# Engineering a nanobody against a bacterial acetyltransferase

The starting design is a 114-residue nanobody modelled against a bacterial GCN5-related N-acetyltransferase, which it meets with all three CDR loops and part of its framework.

Target sequence: MYIRIAIDDDLNALATLFDEYRMCLGRESNLKDCKAFIQARLFENDSVIFLAFKSDVPVGFIQLFPSYSTILLKPLWYFDDLFVLEDYRGSGIATALVAKAKELADEAQVVAVRRDNIEGEGFLLI

Starting nanobody: QVQLQESGGGLVQAGGSLRLSCAASGSTISGLNVGWYRQAPGKQREFVAISLTRMSIYAGSVKGRFTISRDNAKNTVYLQMNSLEPEDTAVYYCNVEKRPAAYWGQGTQVTVSA

Computed backbone of the complex, before any changes:
Amino acid sequence: MYIRIAIDDDLNALATLFDEYRMCLGRESNLKDCKAFIQARLFENDSVIFLAFKSDVPVGFIQLFPSYSTILLKPLWYFDDLFVLEDYRGSGIATALVAKAKELADEAQVVAVRRDNIEGEGFLLI
Amino acid sequence: QVQLQESGGGLVQAGGSLRLSCAASGSTISGLNVGWYRQAPGKQREFVAISLTRMSIYAGSVKGRFTISRDNAKNTVYLQMNSLEPEDTAVYYCNVEKRPAAYWGQGTQVTVSA
């Protein structure tokens, strides 16, 4: 298993994974809009996406958004999305994605937080 | 295969500046993530900075003092190091991750005297 930050050449892989993620959450397939969305994120660098591979197959991602915390007076990375293809679940890929993102956050002295439930917002340290 | 060569290291007094270069060959670095790491004697290698395409991430210990930049036309990445402290003494390595492997340079020594 190999994990790295996504690059421009990962556009098609990310679009496919985002489309699958959205469909798992009840949205219709919309690969065209997924490509446009990810292309904008990669071009503007207004999010950081870690991409996981197994045997050269892209199998999952975690996306985080750089921000700031006024309460903590520190930079903050907000984790919004985590996804692993169904056939690859239960093998530690999601855990490894979170760990990789947290490792970078710790090295950069950035607080990492995630939304705590679908009904509201709160802080979950990861 | 990507080949990386660091240069620009040397001896400098505390408070001084150095600019490190990482020249790449065998592949363009445009569209790849390029990082800087350092290793002091007897210590584990530690993250210094990484250049994404339009964004850079810095280790907390170097924020505000170090700046990573690129010249894609020269296939080169730079690390500008200002306000150097004795604790910055290390061998500095550049790195490119291009699946399935990470590629590393030979390193350049930076020594900061009190």

Numbering is sequential along each chain, without an antibody scheme. Structures and binding outcomes alike come from computation, not experiment.

In CDR1, N33 hydrogen-bonds to the backbone of target I5. In CDR2, L52, R54, M55 and I57 lie against target I5, F43, N45, V48, W77 and L104. Framework residues F47, G60 and K63 meet the target helix carrying L104, E107 and A108, while R99 in CDR3 reaches target F53 and D56.

Each mutant is made from and compared with the working design, the best so far, and replaces it only if predicted to bind better.

## 1. R54L

Binder R54 hydrogen-bonds to the backbone of target F43 and packs against target F43 and N45. By the model's reckoning, R54L is a much weaker binder than the starting design. No reliable pose emerges. Leucine's side chain cannot donate a hydrogen bond, so the change probably removes an anchor.

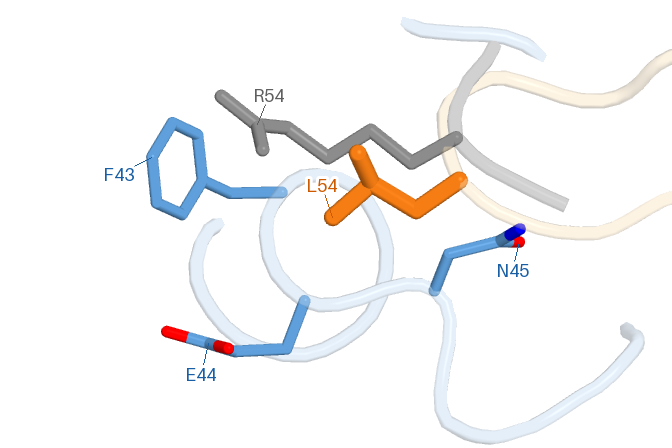
R54L beside target F43, E44 and N45, with the old side chain gray, the new one orange and target residues blue. Here and below, any dashes link polar atoms that lie close in one sampled model; some don't hold up in repeat predictions, and the text doesn't count them.

## 2. M55R/S56T

In CDR2, M55 rests on target N45 and V48, while S56 has no steady partner. Per the model, M55R/S56T severely impairs recognition of the target. The mutant cannot be placed with confidence. Charge near target V48 or a branched side chain at binder position 56 could be responsible.

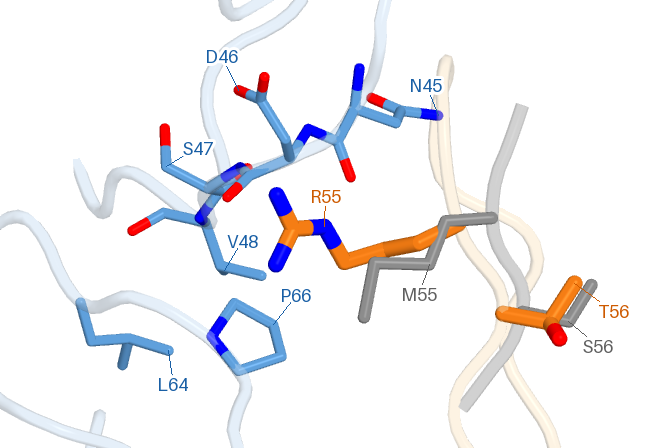
M55R/S56T laid onto the earlier pose, near target N45, V48 and P66.

## 3. G31F/K98L

G31 in CDR1 grazes target I7 and D8, and K98 in CDR3 grazes target Y2. The predicted grip of G31F/K98L loosens. With no dependable pose and only faint original contacts, the cause is unclear.

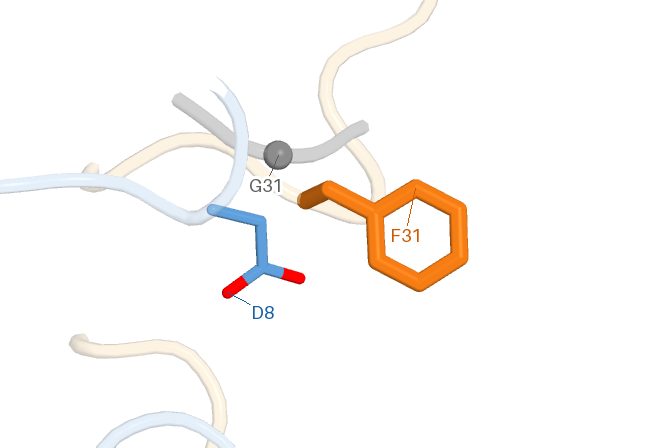
G31F beside target D8.

## 4. I57E/R99K

Binder I57 packs against target W77 and L104. Binder R99 lies on target F53 and holds target D56 through a salt bridge and a backbone hydrogen bond. Applied to this binder, I57E/R99K is predicted to be highly detrimental, and no convincing pose is found. Burying glutamate against hydrophobic residues is a plausible cost, although the lysine may also contribute.

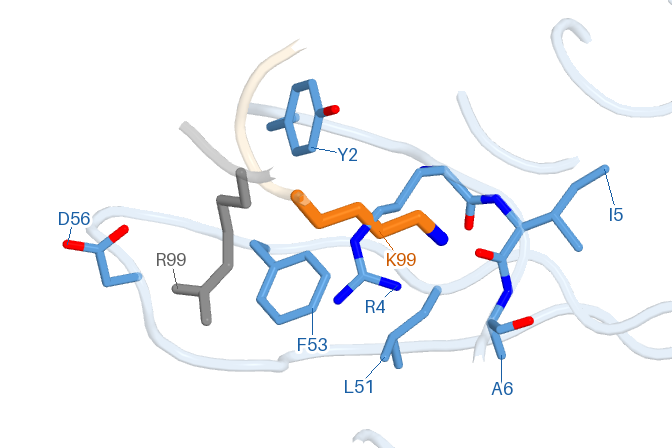
R99K laid onto the earlier pose, near target R4, F53 and D56.

## 5. A59G/R99G

A59 in CDR2 only brushes target E107 and A108, whereas binder R99 engages target F53 and D56. In comparison to the working design, A59G/R99G shows a large gain in predicted affinity, and both changes are carried forward.

G59 keeps the same light contact, G99 merely skims target Y2 and R4, and binder K63 loses its hydrogen bond to target A108. These contacts do not explain the gain. Glycine may let CDR3 settle closer to the target, but this mutant cannot separate the two changes.

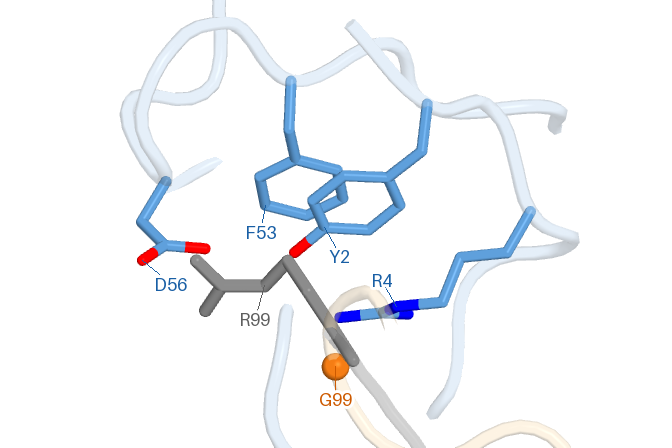
R99G with target Y2, R4, F53 and D56.

## 6. N33K/G99I

Binder N33 hydrogen-bonds to the backbone of target I5, and binder G99 sits lightly by target Y2 and R4. The computed binding outcome for N33K/G99I is a heavy loss, with no trustworthy pose. Lysine may be too long to replace asparagine, isoleucine may crowd the target strand, or both.

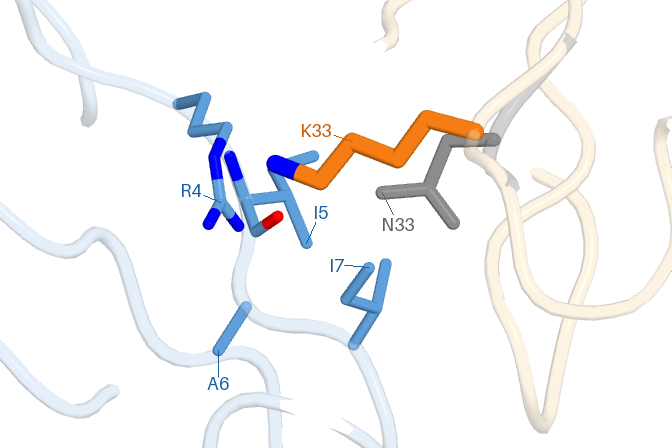
N33K laid onto the earlier pose, near target R4, I5, A6 and I7.

## 7. P100F

P100 in CDR3 packs against target Y2. By the model's reckoning, P100F is a stronger binder, and it becomes the working design.

F100 lies against target F53 and D56. Binder E97 now hydrogen-bonds to target Y2 and packs on target R4, and binder R54 recovers its bond to the target F43 backbone. The ring probably fills space beside target F53, while removing proline may let the loop adjust.

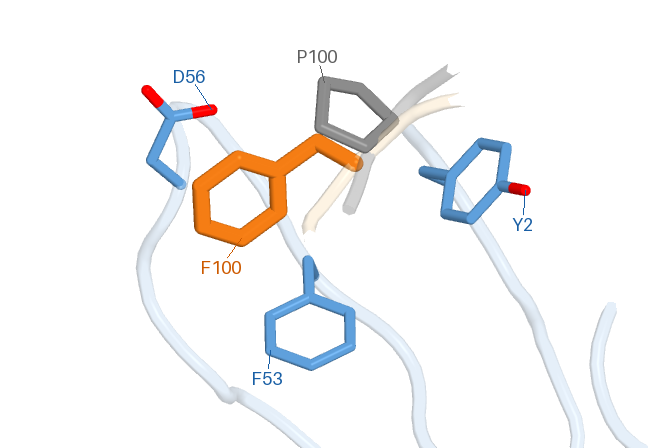
P100F with target Y2, F53 and D56.

## 8. R54P

Binder R54 packs on target F43 and hydrogen-bonds to its backbone. Per the model, R54P impairs recognition of the target. Proline touches target N45 instead, and binder L52 and T53 gain backbone hydrogen bonds to that residue. These may cushion the loss of target F43 without making up for it.

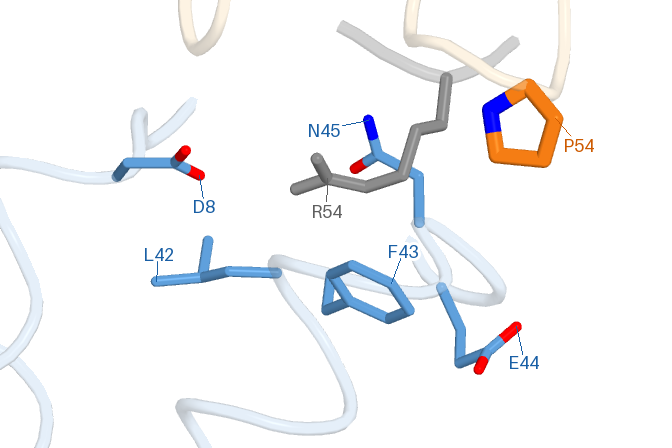
R54P with target L42, F43, E44 and N45.

## 9. M55R/F100R

Binder M55 touches target N45, and binder F100 touches target F53 and D56. The grip of M55R/F100R is predicted to loosen.

R55 hydrogen-bonds to the target N45 backbone and reaches target P66. R100 packs on target Y2 and forms a salt bridge with target D56. However, the contact with target F53 disappears, as do hydrogen bonds from binder E97 and A101 to target Y2. The new polar contacts apparently fail to repay those losses.

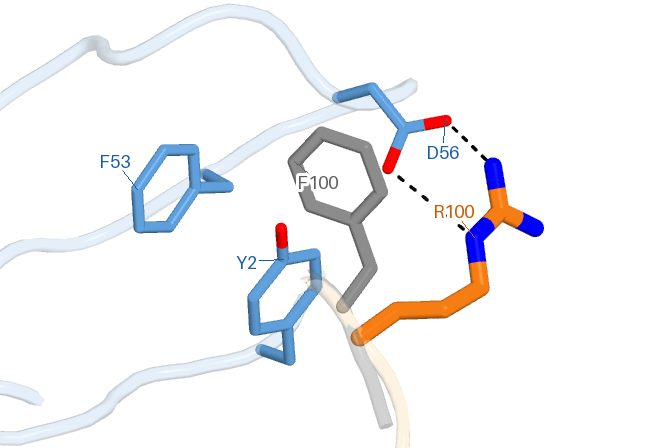
F100R with target Y2, F53 and D56.

## 10. F100R

Here binder F100, which rests on target F53 and D56, is changed alone. F100R is predicted to be detrimental to binding. Arginine packs only on target Y2, binder E97 loses its contacts with target Y2 and R4, and the binder G99 backbone releases target R4. A long, charged side chain seems to unsettle CDR3, which could also account for the previous mutant.

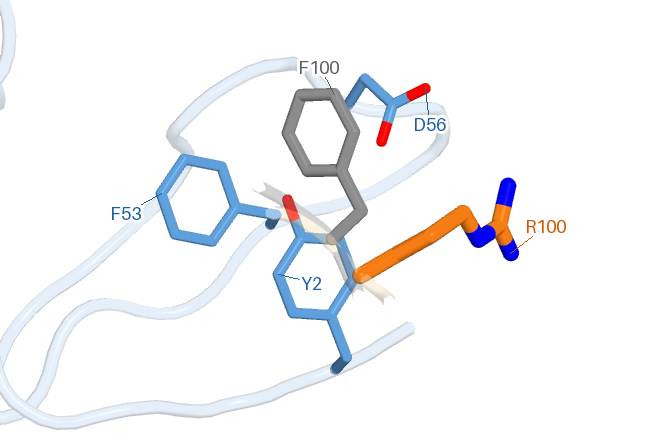
F100R alongside target Y2, F53 and D56.

## 11. G59A

Binder G59 brushes target E107 and A108, and G59A restores the original residue. The mutant shows essentially no change in predicted affinity, so glycine stays. Alanine makes the same faint contact. Its indifference here suggests that R99G drove the gain in mutant 5.

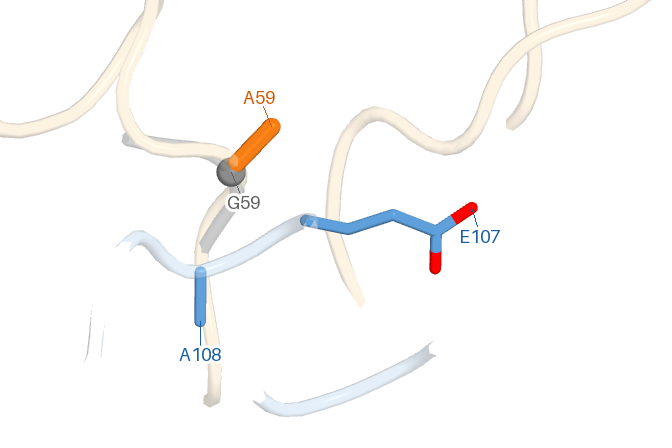
G59A beside target E107 and A108.

## 12. G31Y

Binder G31 lies at the fringe of target I7 and D8. The computed outcome for G31Y is a wash, and the change is not kept. Tyrosine hardly touches those residues either, so its ring probably stays outside the interface. This tolerance casts suspicion on K98L in mutant 3, although the background and the aromatic residue both differ.

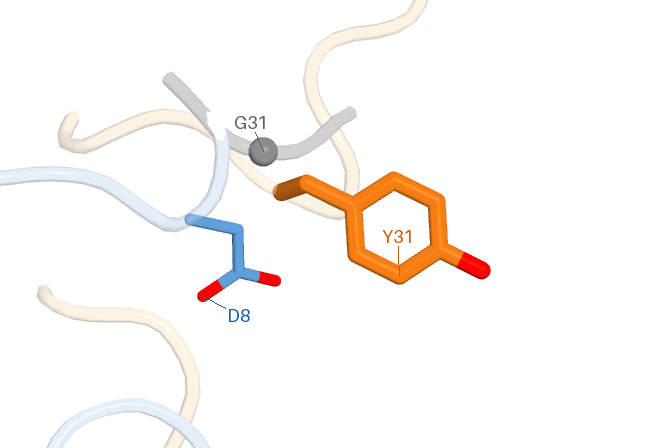
G31Y beside target D8.

## 13. G59A/F100T

Binder G59 grazes target E107 and A108, while binder F100 packs on target F53 and D56. By the model's reckoning, G59A/F100T is a stronger binder, and both changes enter the working design.

A59 remains peripheral. T100 packs against target Y2, F53 and D56 and hydrogen-bonds to D56. Since G59A alone is neutral, threonine is the likely source of the gain: it is compact and offers both a methyl group and a hydroxyl to a site that is part aromatic, part acidic.

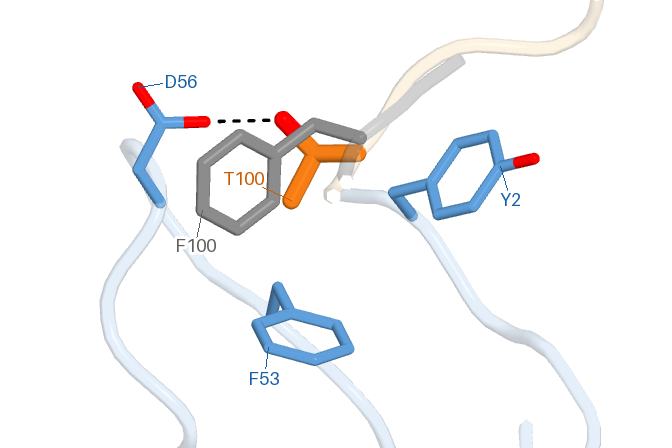
F100T with target Y2, F53 and D56.

## 14. I57W

Binder I57 sits against target W77 and L104. Per the model, I57W greatly impairs recognition of the target. Tryptophan keeps both partners and adds target V48, but the pose shifts. Binder N33 loses its bond to target I5, and binder R54 loses bonds it has acquired to target D8 and L42. The large ring probably overfills the site and displaces the nanobody.

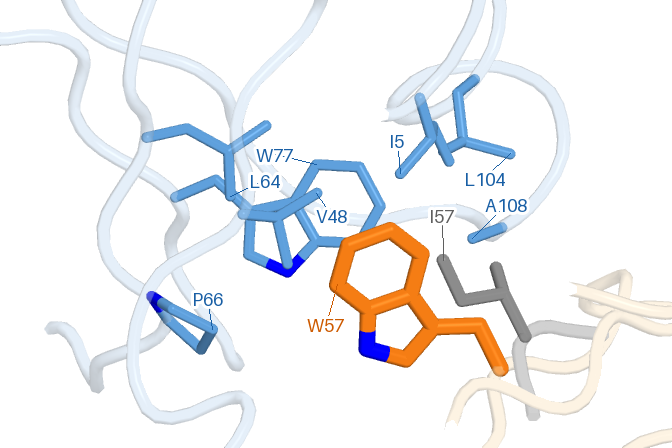
I57W among target V48, W77, L104 and neighboring residues.

## 15. R54V

Binder R54 now forms a salt bridge with target D8, hydrogen-bonds to the backbones of target L42 and F43, and contacts target N45. The modelled grip of R54V loosens sharply. Valine only packs against target E44 and N45, presumably lacking both the reach and the donors to sustain arginine's network.

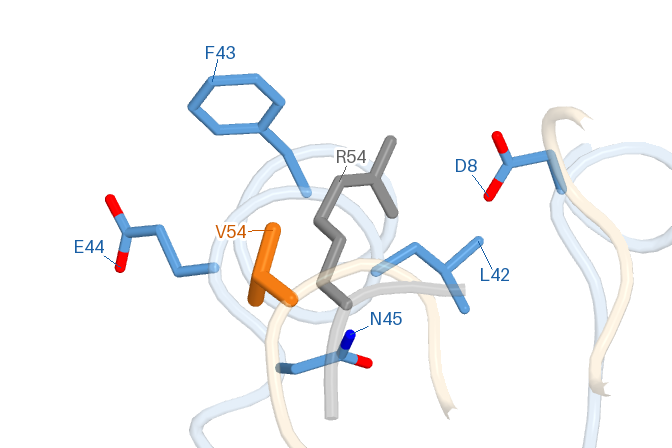
R54V with target D8, L42, F43, E44 and N45.

## 16. Y58L

Y58 in CDR2 makes only glancing contact with target E107 and A108. Applied to this binder, Y58L is predicted to be beneficial, and it is carried forward.

Leucine just brushes target A108, and the main differences lie elsewhere. Binder G31 gains a backbone-to-backbone hydrogen bond with target D8, binder L32 packs on target I7, and binder N33 switches from the backbone of target I5 to that of A6. Binder R54 gives up target D8 and L42. The benefit appears indirect, perhaps from a better seating of CDR1.

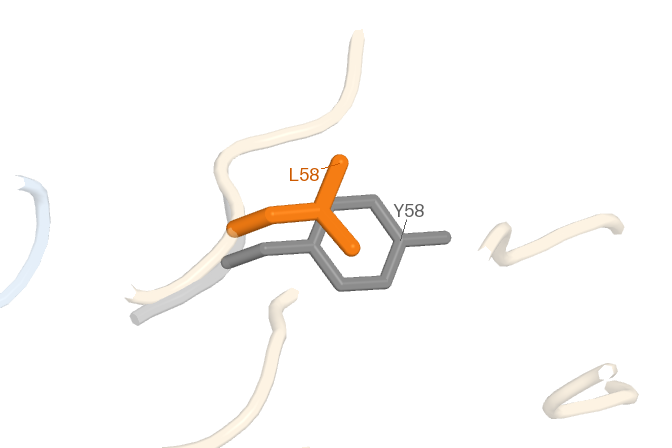
Y58L, with no target residue close enough to be drawn.

## 17. G31P/R54V

Binder G31 shares a backbone hydrogen bond with target D8. Binder R54 hydrogen-bonds to target F43 and N45 and packs along F43, E44 and N45. In comparison to the working design, G31P/R54V shows a large loss of predicted affinity.

P31, which has no backbone NH, only packs on target D8, and V54 retains only target N45. Binder L32 and T53 lose their contacts with target I7 and N45, respectively. R54V is already costly alone, so proline's share is uncertain.

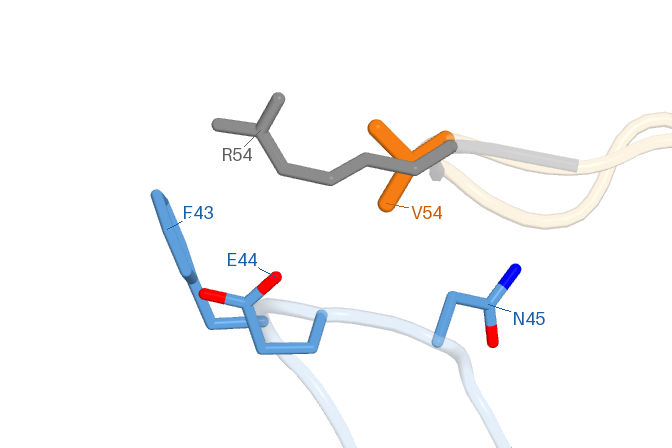
R54V with target F43, E44 and N45.

## The final design

Mutant 16 is the best overall. It differs from the start by Y58L/R99G/P100T, has a confidently modelled interface and is predicted to bind far better.

Final nanobody: QVQLQESGGGLVQAGGSLRLSCAASGSTISGLNVGWYRQAPGKQREFVAISLTRMSILAGSVKGRFTISRDNAKNTVYLQMNSLEPEDTAVYYCNVEKGTAAYWGQGTQVTVSA

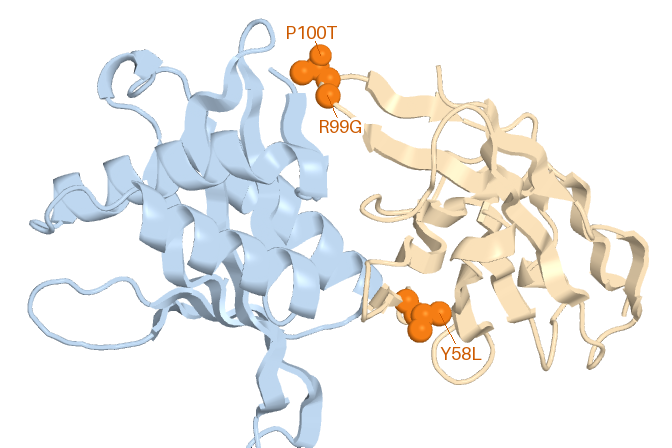
The final complex, with the target pale blue, the binder pale orange and side chains that differ from the start as orange spheres.

## What this target wants

The predictions favor arginine at binder position 54, reaching the backbone of target F43, and a medium-sized hydrophobic residue such as isoleucine at 57, against target W77 and L104. Leucine, proline and valine at 54 and tryptophan at 57 all weaken modelled binding.

In CDR3, they favor glycine at 99, whose backbone bonds to target R4, and compact, polar threonine at 100, beside target Y2, F53 and D56. Binder E97 supports this arrangement through target Y2 and R4. Arginine is best avoided at 99 and 100, even though it can pair with target D56.

The remaining interface comes largely from binder G31, L32 and N33 along target A6 to D8, binder L52 on target I5, binder T53 and M55 on target N45, and the framework against the target helix around E107. Leucine is preferred to tyrosine at binder position 58, while 59 accepts glycine or alanine. Overall, the predictions reward a close fit with hydrogen bonds along the target backbone more than added bulk or new salt bridges.